# Mutating a minibinder against a bacterial serine/threonine protein kinase

This site on a bacterial serine/threonine protein kinase mixes aromatic and aliphatic side chains with polar groups and loop backbone. The chemical problem is to cover the oily surfaces without leaving polar atoms buried and unpaired.

Target sequence: MSKDSAQSRCPGCGLVMPAGNAIPYTGYFNASAECWSVFTEVAGREFSNAILFGQVHQLSVDAYAVQHAGGRHPDKSVDIHLAGLCLILDRGVAPTAVAPRLQALASAISDWPHLEPPAIAWRQTIFDVAVADDHIAAVREWSAGVWEAWSPQRDRVTALLRALD

Starting binder, 78 residues: MKQSRREQILRHGADFAYWIYVIANSDDDEEVEEAYEKLENSPPYKEFMAMADDDDDGDEEELFDELRELAKLIYGPS

The predicted pose of the binder on its target:
Amino acid sequence: MSKDSAQSRCPGCGLVMPAGNAIPYTGYFNASAECWSVFTEVAGREFSNAILFGQVHQLSVDAYAVQHAGGRHPDKSVDIHLAGLCLILDRGVAPTAVAPRLQALASAISDWPHLEPPAIAWRQTIFDVAVADDHIAAVREWSAGVWEAWSPQRDRVTALLRALD
Amino acid sequence: MKQSRREQILRHGADFAYWIYVIANSDDDEEVEEAYEKLENSPPYKEFMAMADDDDDGDEEELFDELRELAKLIYGPS
């Protein structure tokens, strides 16, 4: 029965993987278990390496989260991670300095708008990071593409960030 | 060798980070109780905890704190 082996398509990013023995996914990101498994491999690599962690881990998490908007993904989570991308990519905040700002934002805002996700075919996914020779460059390229796709919402993300003023 | 094992422990943390996020952030006692049970019965978590016990006294609390920070980074502050 393997000649028609099932494939999964990730509902968030569209990544196609052989379906099968992925650990069940229990979170609310709009991701397939197979896509999530690739993300956990990338995240683990970054946690194990202080240079990778300090340089790009915040980007990896924020880009993954907002590339997997929709479904059960709460608006607060999407908005918070978009704010993270904005801080790093538009405002030049060091990735290691982002988390305290996102915590302050979460404390300052009580109404989290729904921001409509991009309706596009994604050019890059977490898989492109997983297989890249230059991890930091791959994360920066992928995350920049994710942020650019969200450009119709950039002014609304900027408005959210005014709460930190 | 110890670094490779620690890399595996940290890598596995993302697999169960959701339950840690629920434990750290939910005000619903039943939801928290369910999350503890799901976490404790999770094979990746059991493997993680077994590896942490082999490292050093007190490292378990430090690694659990790192897992809380991972969960917060993935799922956002609450």
């Amino acid at each position: 029965m393997s000649k028609d082996s099932a494939q999964s398509r990730c509902p968030g990013c569209g990544l196609v993987m052989p379906a099968g023995n992925a650990i069940p996914y229990t979170g609310y990101f709009n991701a397939s278990a197979e896509c999530w498994s690739v993300f956990t491999e990338v995240a683990g690599r970054e946690f194990s390496n202080a240079i990778l962690f300090g340089q790009v881990h915040q980007l990896s998490v924020d880009a993954y989260a907002v590339q997997h908007a929709g479904g059960r993904h709460p608006d607060k989570s999407v908005d918070i991670h978009l704010a993270g991308l904005c801080l790093i990519l538009d405002r030049g905040v060091a990735p290691t300095a982002v988390a305290p700002r996102l915590q302050a934002l979460a404390s300052a805002i009580s109404d989290w708008p729904h921001l409509e996700p991009p309706a596009i075919a994604w050019r890059q996914t977490i898989f492109d990071v997983a297989v890249a020779d230059d991890h930091i460059a791959a994360v920066r390229e992928w995350s920049a593409g994710v942020w650019e796709a969200w450009s119709p919402q950039r002014d609304r993300v900027t408005a959210l960030l005014r709460a930190l003023d | 060798m110890k670094q490779s094992r620690r890399e595996q422990i940290l890598r596995h943390g993302a697999d169960f980070a959701y339950w840690i996020y629920v434990i750290a952030n939910s005000d619903d006692d039943e939801e928290v109780e369910e999350a503890y049970e799901k976490l404790e019965n999770s094979p990746p978590y059991k493997e993680f905890m077994a590896m942490a016990d082999d490292d050093d006294d007190g490292d378990e609390e430090e690694l659990f704190d790192e897992l809380r920070e991972l969960a917060k980074l993935i799922y956002g502050p609450s």

Every structure and every shift in binding described here comes from computation, not measurement.

Initially, binder helix 1 lays Leu10 against target Phe47 and Tyr18 along the target loop at Thr26 to Tyr28. From helix 4, Ile74 meets target Phe29, Trp36 and Phe39, while Tyr75 joins Tyr18 on the loop. Throughout, target residues are labelled as such, and all others belong to the binder.

## Step 1: E7V, R11S, Y75W

With E7V, R11S and Y75W, predicted binding is weaker than at the start. Arg11 originally rests on target Gly44, and Tyr75 on target Gly27, Tyr28 and Phe29. Tryptophan may be too bulky there, but the mutant has no reliable modelled pose to check.

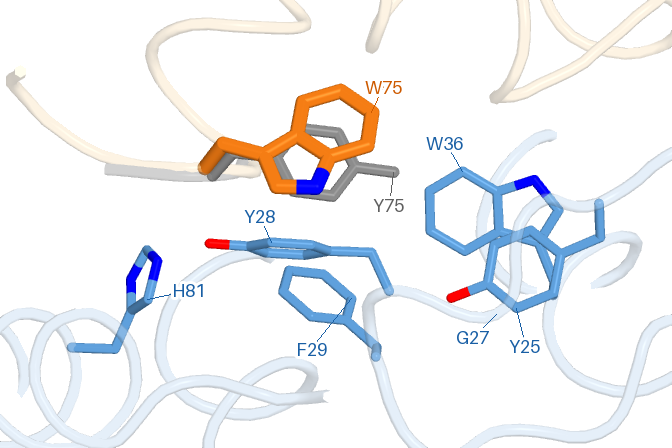
Y75W is shown near target Tyr28 and Phe29, with the old side chain gray, the new one orange and target residues blue. Throughout, dashed lines are the polar contacts of just the one model drawn; the text goes by what most predictions agree on, which may be fewer bonds.

## Step 2: E7A, Y21A, L73E

E7A, Y21A and L73E together score below the start. Glu7 and Tyr21 of helix 1 only graze the target, whereas Leu73 lies against target Phe53. Losing that hydrophobic contact is a plausible cost, although the mutant's placement is uncertain.

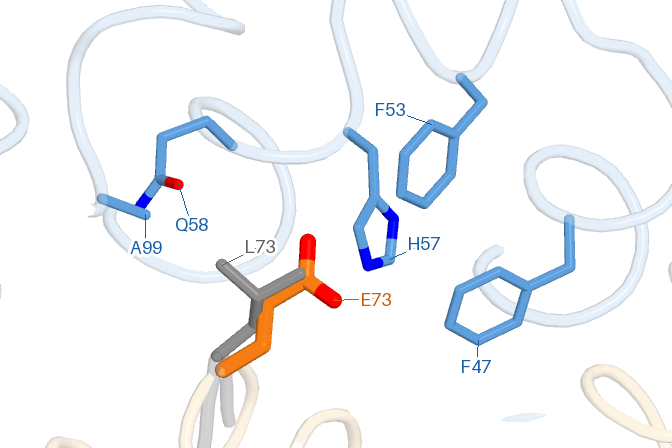
L73E appears with target Phe53, His57 and Gln58.

## Step 3: Y18I, Y75R, S78K

Predicted affinity falls with Y18I, Y75R and S78K. Both tyrosines covering target Gly27 and Tyr28 disappear, and the tail gains a positive charge near target Lys76. Either could hurt, and no dependable pose tells them apart.

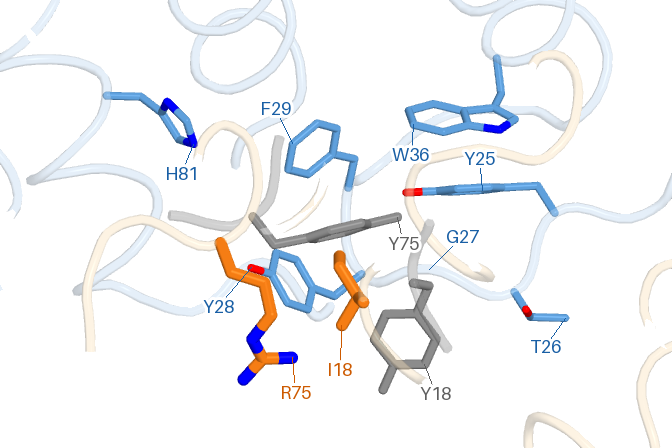
Y75R and Y18I are drawn beside target Thr26, Tyr28 and Phe29.

## Step 4: E7A, I74L, Y75V

Combining E7A, I74L and Y75V is predicted to be harmful, so the start remains the running best. The new contacts are unresolved. Valine probably cannot span the target loop as Tyr75 does, but three simultaneous mutations prevent assigning blame.

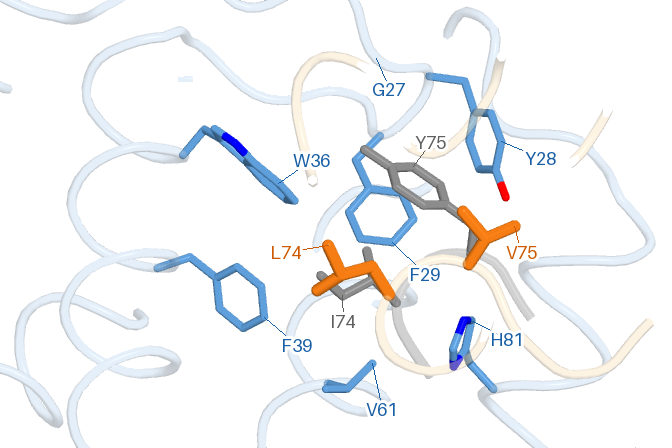
Y75V and I74L are shown among target Tyr28, Phe29, Trp36 and Phe39.

## Step 5: L10F, L70I

L10F and L70I make predicted binding stronger, and both are carried forward. Where Leu10 reaches only target Phe47, Phe10 also covers target Ala43, Gly44 and His57. Ile70, in helix 4, preserves leucine's contact with target Phe47. The broad ring may fill this surface better, though neither mutation is tested alone.

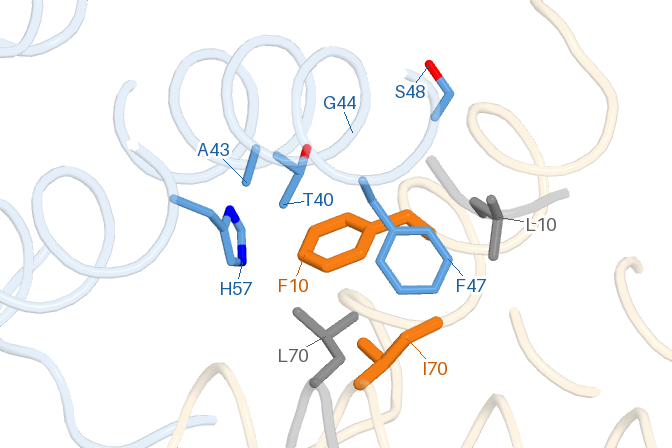
L10F and L70I appear with target Ala43, Phe47 and His57.

## Step 6: E7D, Y75M

The E7D and Y75M pair scores far below the running best. Beforehand, Glu7 touches target Arg45, and Tyr75 lies on target Tyr28 and Phe29. The mutant cannot be placed reliably, but flexible methionine may be a poor substitute for a flat ring.

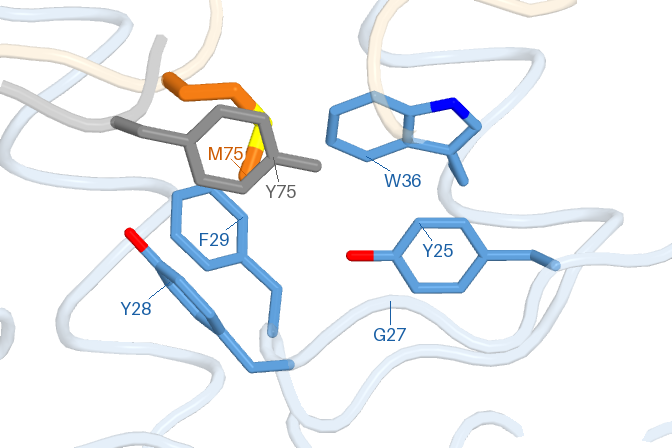
Y75M is drawn near target Tyr28 and Phe29.

## Step 7: E7A, D15H, I74L

Predicted affinity rises sharply with E7A, D15H and I74L, which all join the running best. Position 7 trades target Arg45 for target Phe47 and Ser48. His15, in helix 1, stays on target Ile23 and adds a backbone hydrogen bond with target Thr26. Leu74 keeps target Trp36, exchanges target Phe29 for Phe39, and makes a backbone hydrogen bond with target His81.

E7A and I74L also appear in step 4, a reminder that a losing combination does not condemn each member.

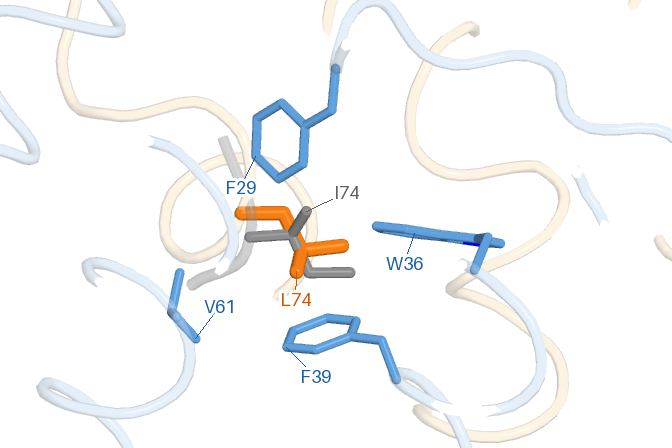
I74L is shown among target Phe29, Trp36, Phe39 and Val61.

## Step 8: R11H, L74M

R11H with L74M gives much weaker predicted binding. Arg11 forms a salt bridge with target Glu41, which the shorter, mostly neutral histidine is unlikely to maintain. Methionine may also fit target Trp36 and Phe39 less neatly than leucine. No trustworthy pose confirms either idea.

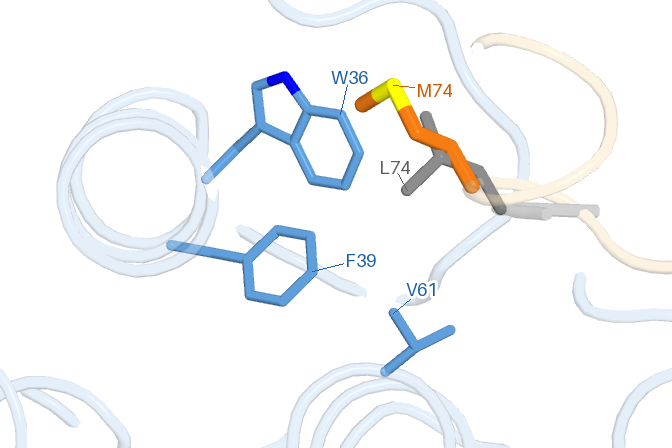
L74M appears beside target Trp36, Phe39 and Val61.

## Step 9: A7Q, L73A, L74A

A7Q, L73A and L74A are jointly predicted to be very harmful. In the running best, Leu73 covers target Phe47 and His57, and Leu74 covers target Trp36 and Phe39. The new arrangement is uncertain, but two alanines would presumably bury much less hydrophobic surface.

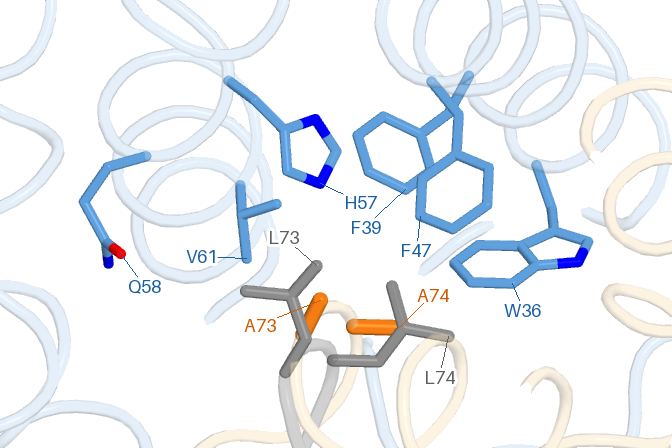
L74A and L73A are drawn with target Trp36, Phe39, Phe47 and His57.

## Step 10: A7V, A14V, I70V

Introducing A7V, A14V and I70V lowers predicted affinity. Val7 only brushes target Phe47 and Ser48, Val14 loses a backbone hydrogen bond with target Trp36, and Val70 loses target Phe47. Branched valine may sit awkwardly at the two helix 1 positions yet be too short at 70.

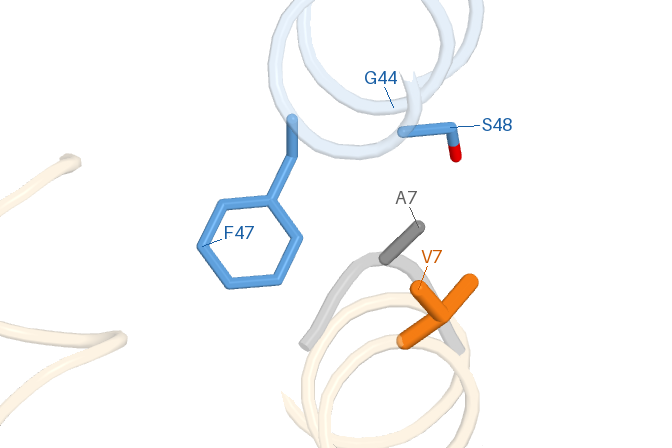
A7V is shown near target Gly44, Phe47 and Ser48.

## Step 11: P44G, E66I, I70E

The design with P44G, E66I and I70E scores above the running best and replaces it. Glu70 retains target Phe47 and adds packing and a hydrogen bond with target His57. Glutamate plausibly suits this boundary, offering methylenes to the ring and a carboxylate to the histidine.

Loop residue Gly44 makes no lasting contact, and Ile66 in helix 4 skims target Phe47 as Glu66 does. Elsewhere, Tyr75 gains a hydrogen bond to target Tyr25, so the benefit may be shared.

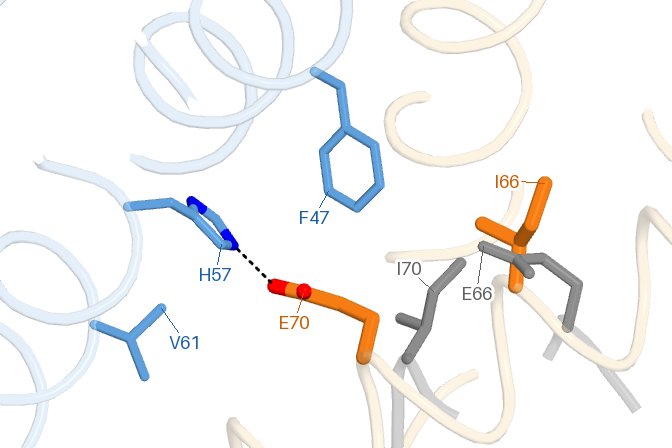
I70E and E66I appear with target Phe47, His57 and Val61.

## Step 12: I9V, F10G, G76V

Predicted binding weakens with I9V, F10G and G76V. Gly10 gives up the ring's close packing on target Thr40, Ala43 and Phe47, and Val9 hardly reaches the target. Val76, in the tail, gains target Lys76, Ser77 and Ile80, but Tyr75 loses both hydrogen bonds. The added contacts apparently do not repay the losses.

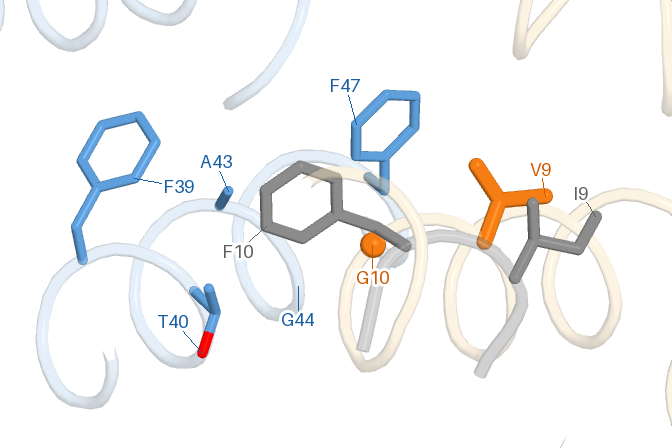
F10G and I9V are drawn beside target Thr40, Ala43 and Phe47.

## Step 13: H12L, S78Q

H12L plus S78Q scores below the running best. Position 12 in helix 1 has no stable contact before or after, and position 78 remains peripheral. Lys72 loses its hydrogen bond to target Gln103, but the mutated residues' own contacts explain little.

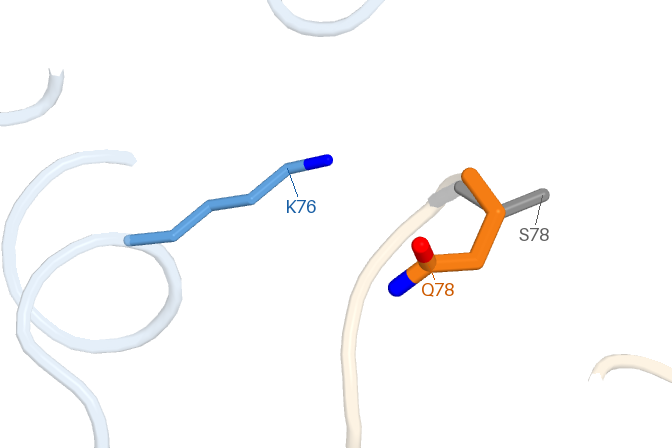
S78Q is shown near target Lys76.

## Step 14: R5M, L73S, G76V

Predicted affinity falls steeply with R5M, L73S and G76V. Position 5 stays off the interface, while small, polar Ser73 loses leucine's packing on target Val61. Val76 adds contacts, yet the hydrogen bonds of Lys72 and Tyr75 vanish as in step 12, suggesting that replacing this glycine disturbs its neighbours.

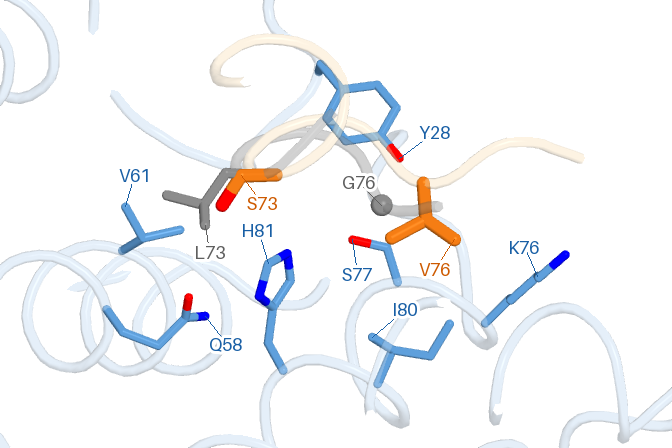
G76V and L73S appear with target Val61, Lys76, Ser77 and Ile80.

## Step 15: A14L, Y75L, P77Q

A14L, Y75L and P77Q leave predicted binding far weaker. Leu14 loses target Trp36. Leu75 holds target Tyr28 but loses target Tyr25, Gly27 and Phe29. In the tail, Gln77 abandons proline's patch on target Ile80, Leu102, Gln103 and Ala106. Loosening three places at once probably explains the large drop.

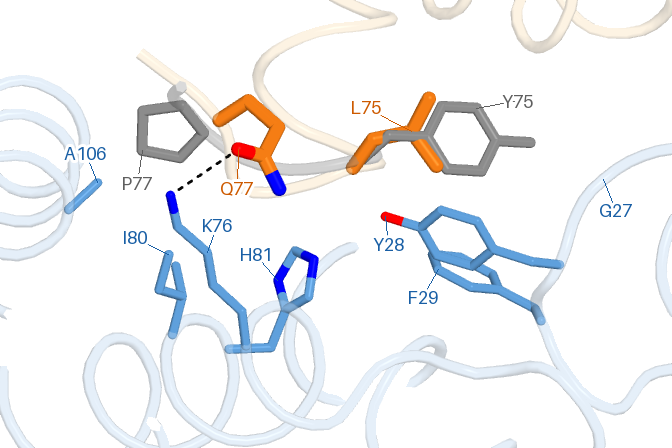
Y75L and P77Q are drawn with target Tyr28, Phe29, Ile80 and Ala106.

## Step 16: H15E, K72R, L73T

The set H15E, K72R and L73T is predicted to be strongly harmful. Glu15 touches target Pro24, giving up target Ile23 and the backbone bond with target Thr26. Arg72, in helix 4, loses lysine's hydrogen bond to target Gln103. Since Thr73 still meets target Val61, the lost polar contacts may matter most.

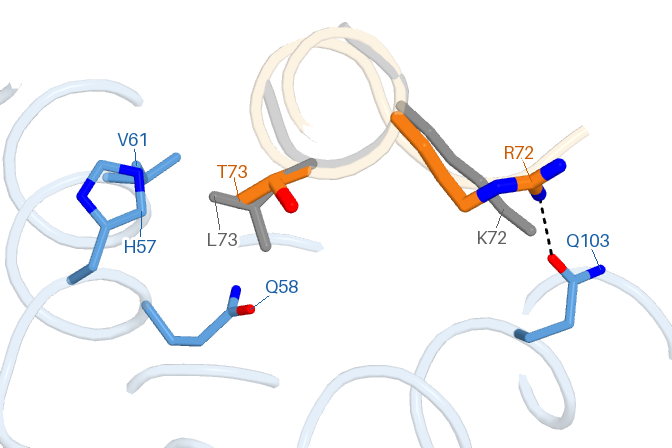
L73T and K72R are shown near target Val61 and Gln103.

## Step 17: F10G, Y75F

With F10G and Y75F, predicted affinity drops. Gly10 again leaves its patch thinly covered. Phe75 keeps target Tyr28 and Phe29 but loses target Gly27 and the hydrogen bond to target Tyr25. This hints that tyrosine's hydroxyl helps, although F10G could account for the result.

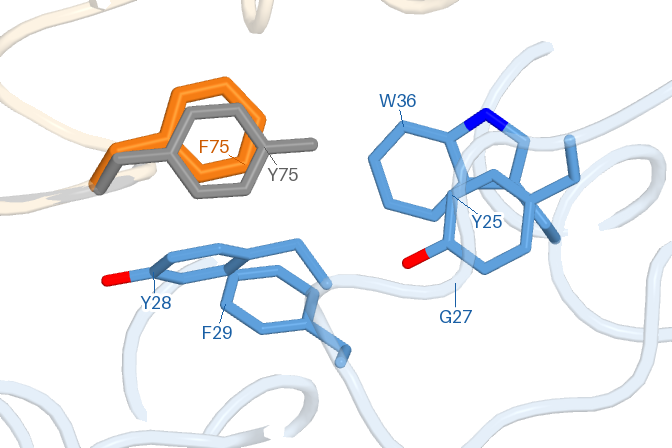
Y75F appears beside target Tyr25, Tyr28 and Phe29.

## Step 18: A7I, L73K, L74Q

A7I, L73K and L74Q score far below the running best. Ile7 keeps target Ser48, and Lys73 even adds a hydrogen bond to target Gln58. Gln74 retains its backbone bond but loses packing on target Phe29, Trp36, Phe39 and Val61. A polar amide at this hydrophobic cluster is the likeliest cost.

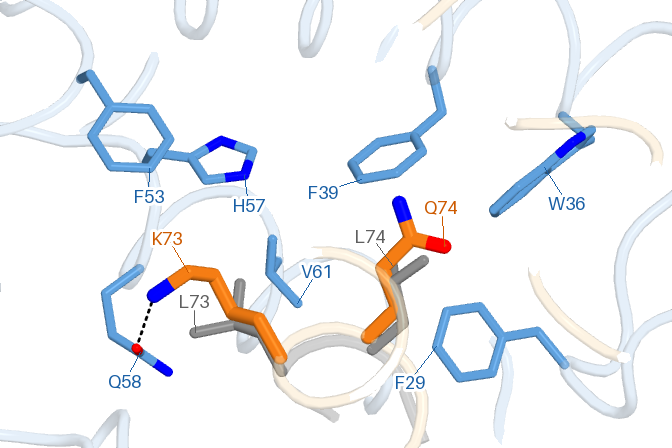
L74Q and L73K are drawn among target Trp36, Phe39, Gln58 and Val61.

## What this target wants from a binder

The best design overall carries E7A, L10F, D15H, P44G, E66I, L70E and I74L. Its predicted binding is far stronger than the start's, and its interface is modelled with confidence.

Final sequence: MKQSRRAQIFRHGAHFAYWIYVIANSDDDEEVEEAYEKLENSPGYKEFMAMADDDDDGDEEELFDILREEAKLLYGPS

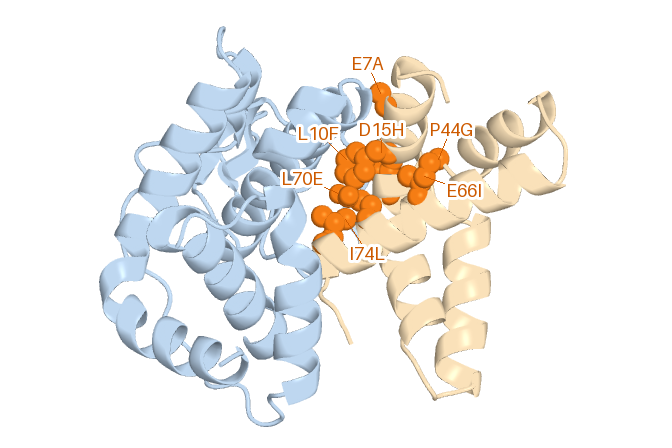
The whole final complex shows the target in pale blue, the binder in pale orange and side chains that differ from the start as orange spheres.

On helix 4, the predictions favor leucine at 74 against the target's aromatic cluster, and tyrosine at 75 to cover the loop and hydrogen-bond to target Tyr25. Leu73 and the tail's Pro77 extend the packing, while Glu70 and Lys72 supply polar partners for target His57 and Gln103.

On helix 1, they favor an aromatic ring at 10 beside target Phe47, small alanines at 7 and 14, arginine at 11 opposite target Glu41, and His15 and Tyr18 along the target loop.

They disfavor combinations that remove the rings at 10 or 75, make 73 or 74 small or polar, or put valine at 76, even when new contacts appear. Because every step changes several residues, these single-position preferences remain inferences.